Side-chain replacements in a minibinder against an SDR family oxidoreductase

The target is an SDR family NAD(P)-dependent oxidoreductase from Actinomycetes.

Target sequence: MSKRWFITGGTPGGFGIAYAEVALDAGDRVVLTARRPGELASWADQYGDRVLVVPMDVTDAAQVLQAVRTAEERFGGIDVLVNNAGRGWYGSIEGMSEASIRAMFELNFFAVLSVTRAVLPGMRTRGSGWIVNVSSVAGLLAAVGFGYYSATKYAIEAVTDALRQEVAGQGVSVLAVEPGAFRTNAYAGFADEPVAEAIPEYHDMLEQVRAAFVDMNGVQPGDPHRGARAVIAAMAQDPPPRRLILGNSGYDAVIDALEHNLCDIRSNETLTRSADFPA

Starting minibinder sequence: SAKERRKRIFRIMRRVRRKFRRALKRAEDNGDDDLEDRVNKLAWKFYRLMWIFMMYGYDDDDDDDDGSGFDDEEYEKIINKLLALENADLDDD

Computed backbone of the complex, before any changes:
Amino acid sequence: MSKRWFITGGTPGGFGIAYAEVALDAGDRVVLTARRPGELASWADQYGDRVLVVPMDVTDAAQVLQAVRTAEERFGGIDVLVNNAGRGWYGSIEGMSEASIRAMFELNFFAVLSVTRAVLPGMRTRGSGWIVNVSSVAGLLAAVGFGYYSATKYAIEAVTDALRQEVAGQGVSVLAVEPGAFRTNAYAGFADEPVAEAIPEYHDMLEQVRAAFVDMNGVQPGDPHRGARAVIAAMAQDPPPRRLILGNSGYDAVIDALEHNLCDIRSNETLTRSADFPA
Amino acid sequence: SAKERRKRIFRIMRRVRRKFRRALKRAEDNGDDDLEDRVNKLAWKFYRLMWIFMMYGYDDDDDDDDGSGFDDEEYEKIINKLLALENADLDDD
């Protein structure tokens, strides 16, 4: 059966395009949102009536509602929501500006809730649908320079887990996707952004993190189309998984982090249990 | 010092990424699938090391060796693995 996709975050060379192309190649129909839809016009022409590129800033609630209405009018509903819009940020916990922190949460977290809340009523009424929330490996671990980015993705993981349980009886399925390093143009826009760190003690560390991040562009091991195909394959499993990590190094890093955390927690079991009233 | 070792690690990582970028461009320009496969396998190892370092390489909060975070041996292990990646044969060929 042809599915109707709504995918946020359409940028040339991005992961959103990869999801769209894989879905379109499978015979599905796609609404792809973009802040500047004209940049995708020649790409969209290749697919004719099966794709619609819609202007939308995910952080603007009125634009979200309008884009969802447009998608529902065009294709009669939405079967698969992919909350893909988001952006990586780096900065120290102490030194990152409040405006940057809040903007990161607006894009990576609150926008996901806004789009989900706009789409979910239709899915629930029809008794069917998929919500795919694109988190990150950084939603399952944290590293120097990415504490706030991880915070936004940890928040997505928590909401996604809760939502999955709440809507399971409504015929709606929910998948968290945690990509590692994927070869997209996601970091091309950061190459010209110098480190904005006012605290001298963190500047060298952040400059090293920035340089690694900028230098990563073009050498990431993950293939976004293989990633999108893996997501579709996971959705087809019975039962489908609750989450899907994408990429070799990301998988290994998450396993390492979880085993480390489990070991830390277990090493203090007696102390932890001592906090209860005596039996 | 731990600060000097971390700076050295970042310098080696930068050289490894540059090497990989040049090799991937050569593979693309020449249609060399074997070279691309070799780079992608090394990139897997590289990015795992990078994650380990980024998660734990700053968690040495003590000038004495108290066993929390990275000690000198762990830094040397990371450095040696990164140098092996830098020295991997991606030329020619």
């Amino acid at each position: 059966m042809s599915k109707r996709w709504f995918i946020t975050g359409g940028t040339p060379g991005g992961f959103g395009i990869a999801y769209a192309e894989v879905a379109l190649d499978a015979g599905d129909r796609v609404v792809l949102t973009a802040r500047r839809p004209g940049e995708l016009a020649s790409w969209a022409d290749q697919y004719g009536d099966r794709v619609l590129v819609v202007p939308m800033d995910v952080t603007d609630a009125a634009q979200v509602l309008q884009a969802v209405r447009t998608a529902e009018e065009r294709f009669g509903g939405i079967d698969v929501l992919v909350n893909n819009a988001g952006r990586g940020w780096y900065g120290s916990i102490e030194g990152m500006s409040e405006a940057s922190i809040r903007a990161m949460f607006e894009l990576n977290f609150f926008a996901v809730l806004s789009v989900t809340r706009a789409v979910l009523p239709g899915m629930r009424t029809r008794g069917s649908g998929w919500i795919v929330n694109v988190s990150s490996v950084a939603g399952l671990l944290a590293a120097v320079g990415f504490g706030y980015y991880s915070a936004t993705k940890y928040a997505i993981e928590a909401v996604t887990d809760a939502l999955r349980q709440e809507v399971a009886g409504q015929g709606v399925s929910v998948l968290a996707v945690e990509p590692g390093a994927f070869r997209t143009n996601a970091y091309a826009g950061f190459a010209d952004e110098p480190v904005a760190e006012a605290i001298p003690e963190y500047h060298d560390m952040l400059e090293q993190v920035r340089a690694a991040f900028v230098d990563m562009n073009g050498v990431q091991p993950g293939d976004p189309h293989r990633g999108a195909r893996a997501v579709i394959a996971a959705m087809a499993q019975d039962p489908p998984p609750r989450r899907l990590i994408l990429g070799n190094s990301g998988y290994d890093a998450v396993i390492d982090a979880l085993e480390h955390n489990l070991c830390d927690i277990r090493s203090n079991e007696t102390l932890t249990r001592s906090a209860d009233f005596p039996a | 010092s731990a600060k000097e070792r971390r700076k050295r690690i970042f310098r080696i990582m930068r050289r490894v990424r540059r090497k990989f970028r040049r090799a991937l461009k050569r593979a693309e320009d020449n249609g060399d699938d074997d070279l691309e496969d070799r780079v992608n396998k090394l990139a897997w190892k590289f990015y795992r090391l990078m994650w380990i370092f980024m998660m734990y390489g700053y968690d040495d909060d003590d000038d004495d060796d108290d066993g929390s975070g990275f000690d000198d041996e762990e830094y040397e292990k990371i450095i040696n693995k990164l140098l092996a990646l830098e020295n991997a044969d991606l030329d020619d060929d």

All structures and effects on binding described here are computed rather than measured, and may be mistaken.

Trial 1. I52R replaces Ile52, in the binder's second helix, which only grazes target Asp256. The variant outperforms the starting design in silico and becomes the running best. Arg52 forms a salt bridge with Asp256, taking over that pairing from binder Arg48, and binder Tyr47 gains a hydrogen bond to the backbone of target Met216. A long, positively charged side chain probably suits this acidic spot better than a short hydrophobic one.

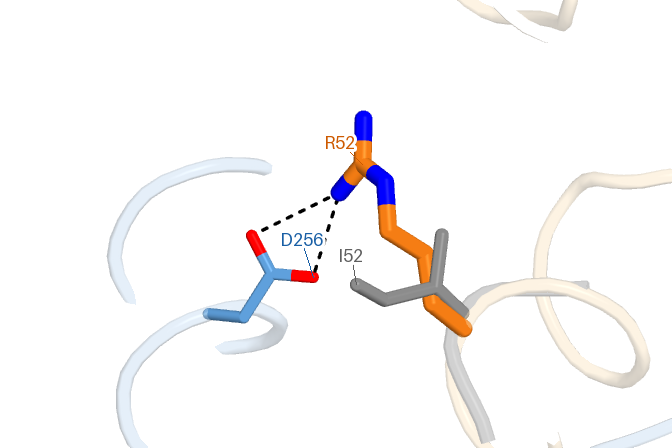
I52R beside target Asp256, with the old side chain in gray, the new one in orange and the target in blue. Here and below, any dashes link polar atoms that lie close in one sampled model; the text goes by what most predictions agree on, which may be fewer bonds.

Trial 2. W51L and Y58E are made together. In the binder's second helix, Trp51 lies against target Val137, Leu141 and Ala253, while Tyr58, in the following loop, contacts target Val144 and Met205 and hydrogen-bonds to Gln208. In silico, the pair underperforms the running best by a wide margin. The binder cannot be placed reliably, so no new contacts can be read. Removing aromatic rings from largely nonpolar patches is a plausible cause, but neither replacement can be singled out.

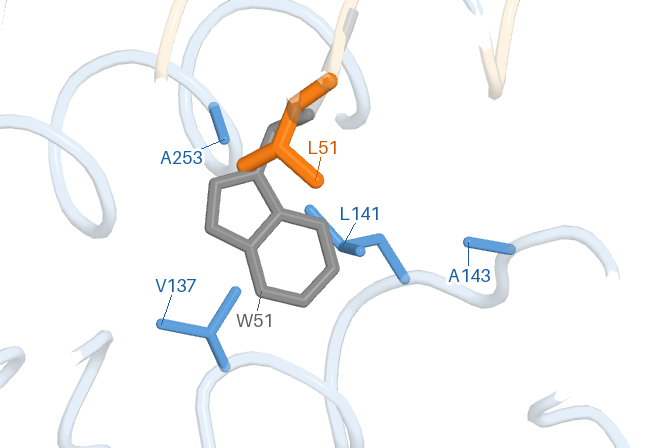
W51L with target Val137, Leu141, Ala143 and Ala253.

Trial 3. L24K changes a first-helix leucine that rests on target Val219, and Y58I removes the ring that meets target Val144, Met205 and Gln208. This design falls far below the running best in silico, and its position on the target is uncertain. The loss of binder Tyr58, shared with trial 2, suggests that this residue matters, although an accompanying replacement could be responsible each time.

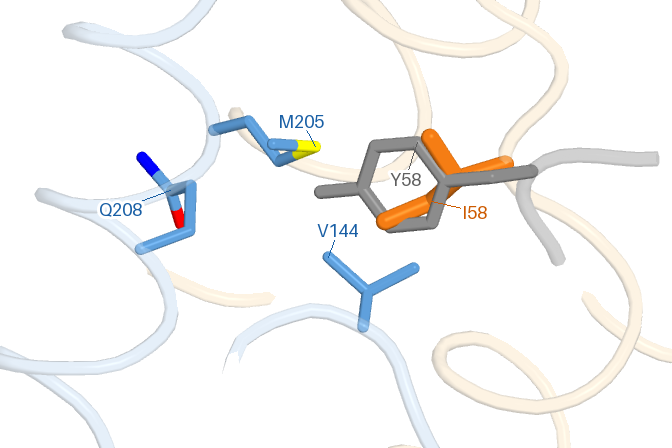
Y58I with target Val144, Met205 and Gln208.

Trial 4. R21K replaces a first-helix arginine that hydrogen-bonds to the backbone of target Asp215 and touches Val219. The variant roughly matches the running best in silico and is not kept. Lys21 makes the same hydrogen bond and lies along target Asp215, Met216 and Val219, so either long, basic donor appears able to serve here.

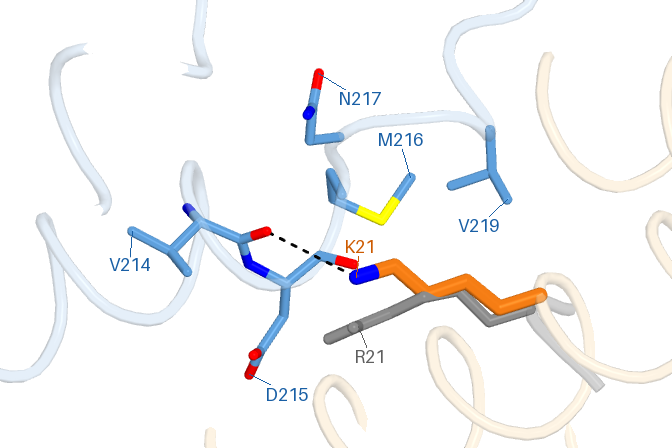
R21K with target Asp215, Met216, Asn217 and Val219.

Trial 5. W51Y and M54F both alter the second helix. Binder Trp51 contacts target Val137, Leu141 and Ala253, and binder Met54 touches target Val144 and Val209, with a main-chain hydrogen bond to Val144. Together the replacements outperform the running best in silico, and both are carried forward. Tyr51 keeps target Val137 and Ala253 but trades Leu141 for Ser249 and Gly250. Phe54 retains the methionine's contacts and adds target Gln208 and Ala212, while binder Met55 reaches target Ala257. The new rings may fit this surface more closely, though their contributions cannot be separated.

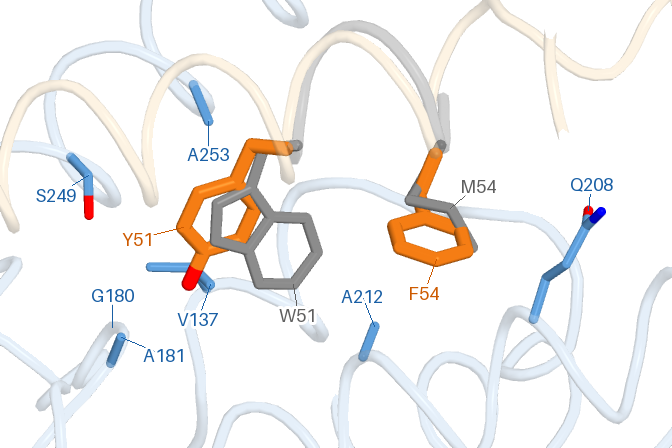
W51Y and M54F among target residues including Val137, Gln208, Ala212, Ser249 and Ala253.

Trial 6. R17V is combined with W44Q. Arg17, in the binder's first helix, hydrogen-bonds to the backbones of target Asp215 and Asn217 and touches Asp215, Met216 and Val219. Trp44, in its second helix, covers target Asn248 and Ser249 and hydrogen-bonds to Asp252. The result outperforms the running best in silico and takes its place. Val17 stays against target Asp215 and Met216, and Gln44 meets target Pro221 and hydrogen-bonds to Asn248. Several contacts disappear, here and elsewhere, so the contacts do not readily explain the gain.

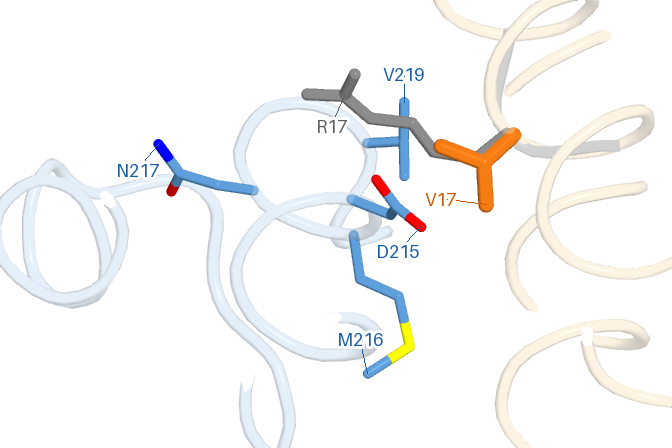
R17V with target Asp215, Met216, Asn217 and Val219.

Trial 7. R48A truncates a second-helix arginine that forms a salt bridge with target Asp252. Performance in silico is essentially unchanged, and the running best stands. Ala48 only brushes target Ser249, and binder Gln44 loses its hydrogen bond to target Asn248. The salt bridge seems to add little, perhaps because pairing the charges barely repays the cost of removing their water.

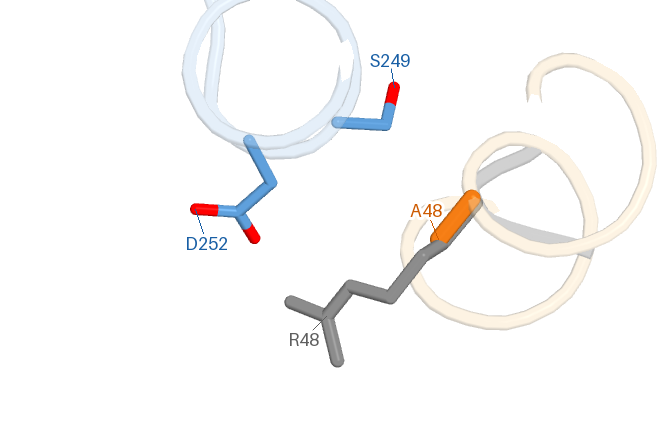
R48A with target Ser249 and Asp252.

Trial 8. Y56I replaces a tyrosine, late in the second helix, that hydrogen-bonds to target Asp256 and His260. The variant underperforms the running best heavily in silico. Ile56 makes no lasting contact with the target. Binder Arg21 gains contacts, but binder Tyr47, Met55 and Tyr58 lose interactions with target Val219, Ala257 and Gln208, respectively. The tyrosine's reach and hydroxyl group, both absent in isoleucine, probably help to seat this end of the helix.

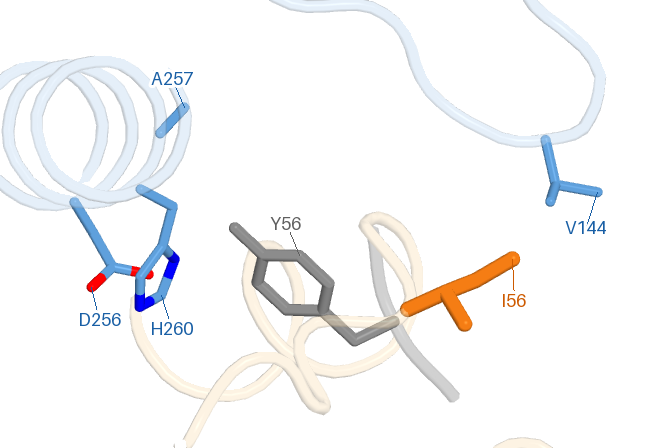
Y56I with target Val144, Asp256, Ala257 and His260.

Trial 9. R48F returns to binder Arg48, still paired with target Asp252. In silico this replacement outperforms the running best, and it is retained. Phe48 lies across target Ser249, Asp252 and Ala253, although a few interactions elsewhere lapse, including the hydrogen bond from binder Gln44 to target Asn248. Since alanine makes little difference here, the benefit likely comes from the surface the ring covers rather than from removal of the charge.

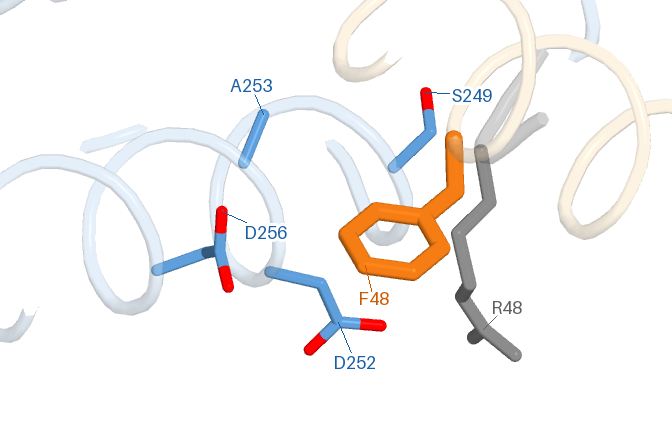
R48F with target Ser249, Asp252, Ala253 and Asp256.

Trial 10. E36T and Q44S shorten two second-helix side chains. Binder Glu36 has only marginal contact with target Arg183, and binder Gln44 sits against target Pro221 and Asn248. The design comes out about level with the running best in silico and is not adopted. Thr36 has no persistent partner, Ser44 still touches Pro221, and binder Tyr51 loses contact with target Gly250. Neither longer side chain appears essential, unless opposing effects cancel.

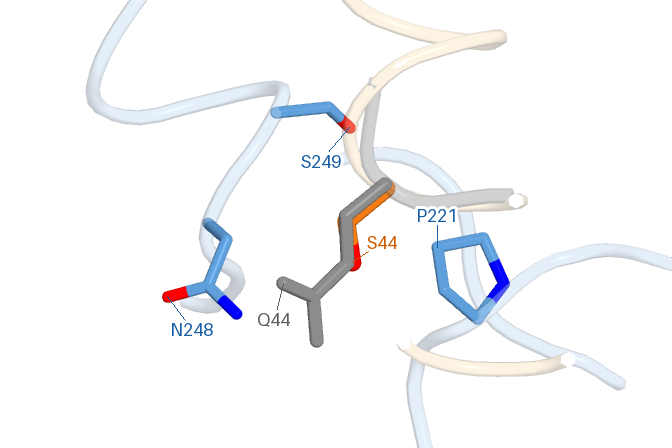
Q44S with target Pro221, Asn248 and Ser249.

Trial 11. R21N and L24D alter the first helix, where binder Arg21 hydrogen-bonds to the backbones of target Asp215 and Asn217, and binder Leu24 now just skims target Arg183 and Gly218. The pair underperforms the running best in silico. Asn21 keeps only the bond to Asn217, while Asp24 forms a salt bridge with Arg183 and touches target Val219. Binder Phe10 and Met13 shift from target Ala212 toward Met216. The lost bond and altered packing may outweigh the new salt bridge, but the cost cannot be assigned to either replacement.

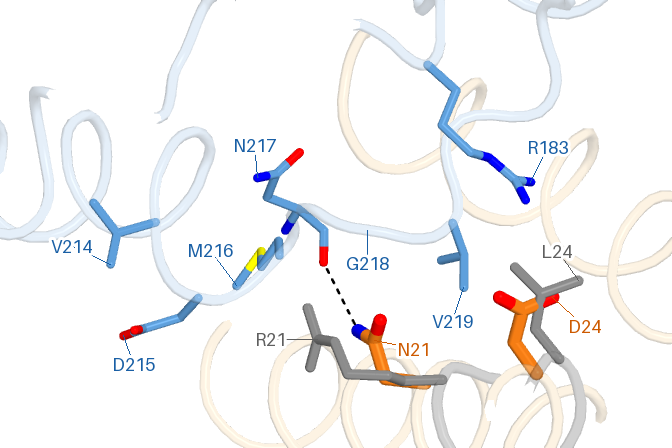
R21N and L24D with target Arg183 and the stretch from Val214 to Val219.

Trial 12. A43S changes a second-helix alanine that rests on target Pro221, and Y58A removes the loop ring that engages target Val144, Met205 and Gln208. Against the running best, this design underperforms in silico. Ser43 hydrogen-bonds to the backbone of target Val219, Ala58 retains only Val144, and binder Phe10 and Met13 lose target Ala212. The result again fits a need for Tyr58, although that residue is not changed alone here either.

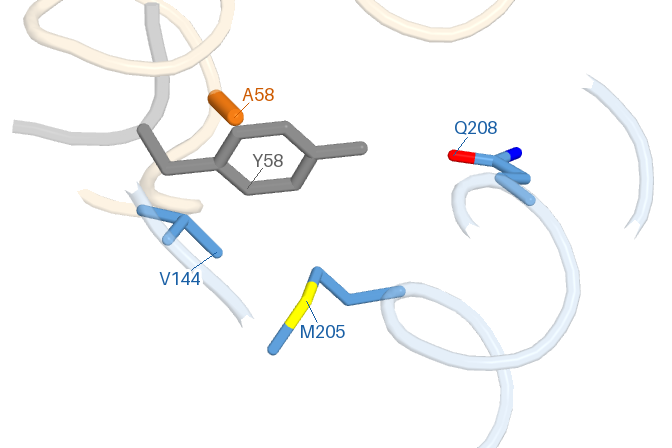
Y58A with target Val144, Met205 and Gln208.

Trial 13. F48N puts a small amide in place of the binder ring that spans target Ser249, Asp252 and Ala253. The variant underperforms the running best in silico, so Phe48 stays. Asn48 touches Ser249 and hydrogen-bonds to Asp252 but misses Ala253, and binder Ala43, Met50 and Phe54 also lose packing. As the comparison with arginine suggests, broad coverage seems worth more here than a polar link to Asp252.

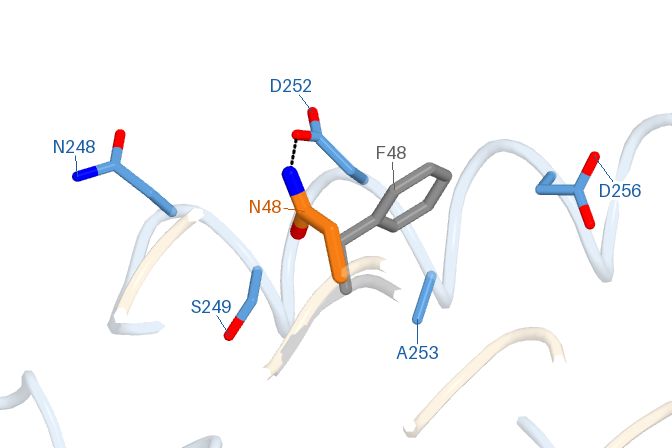
F48N with target Asn248, Ser249, Asp252 and Ala253.

Trial 14. M55V replaces a second-helix methionine that leans on target Leu141. In silico the variant is on a par with the running best, which is left unchanged. Val55 touches target Leu141 and Ala143, while binder Tyr56 loses its hydrogen bond to target Asp256. These changes may offset each other, or the site may simply accept either nonpolar side chain.

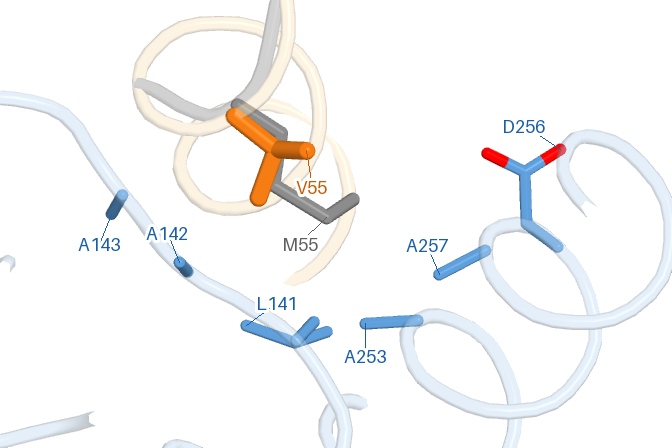
M55V among target residues including Leu141, Ala143 and Asp256.

The overall best design, from trial 9, carries R17V, W44Q, R48F, W51Y, I52R and M54F. It far outperforms the starting design in silico, and its interface is predicted with confidence.

Final sequence: SAKERRKRIFRIMRRVVRKFRRALKRAEDNGDDDLEDRVNKLAQKFYFLMYRFFMYGYDDDDDDDDGSGFDDEEYEKIINKLLALENADLDDD

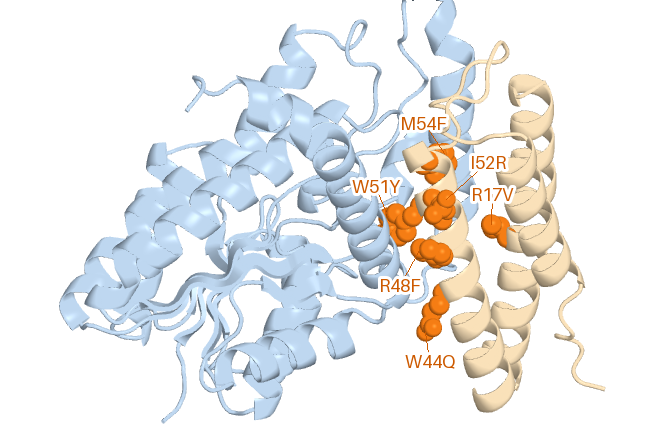
The whole final complex, with the target in pale blue, the binder in pale orange and the side chains that differ from the start as orange spheres.

The predictions favor a binder whose second helix and adjoining loop present an aromatic-rich face to this target. Single replacements give the clearest support for phenylalanine at binder position 48, over target Ser249, Asp252 and Ala253, for arginine at 52, opposite target Asp256, and for tyrosine at 56, beside target Asp256 and His260. Paired replacements support binder Tyr51, which in the final model also hydrogen-bonds to the backbone of target Ala181, and Phe54, against target Val144, Val209 and Ala212. They also argue for keeping binder Tyr58 against target Val144, Met205 and Gln208.

Along the target stretch from Asp215 to Pro221, the favored design offers packing from binder Val17, Phe20 and Tyr47, the latter two untested, and a long hydrogen-bond donor at position 21, either arginine or lysine. Binder positions 36, 44 and 55 appear more tolerant. The predictions disfavor isoleucine at 56, asparagine in place of Phe48, the combination of Asn21 and Asp24, and every tested design lacking a ring at 51 or 58. They also caution against trading broad packing for an extra hydrogen bond or salt bridge.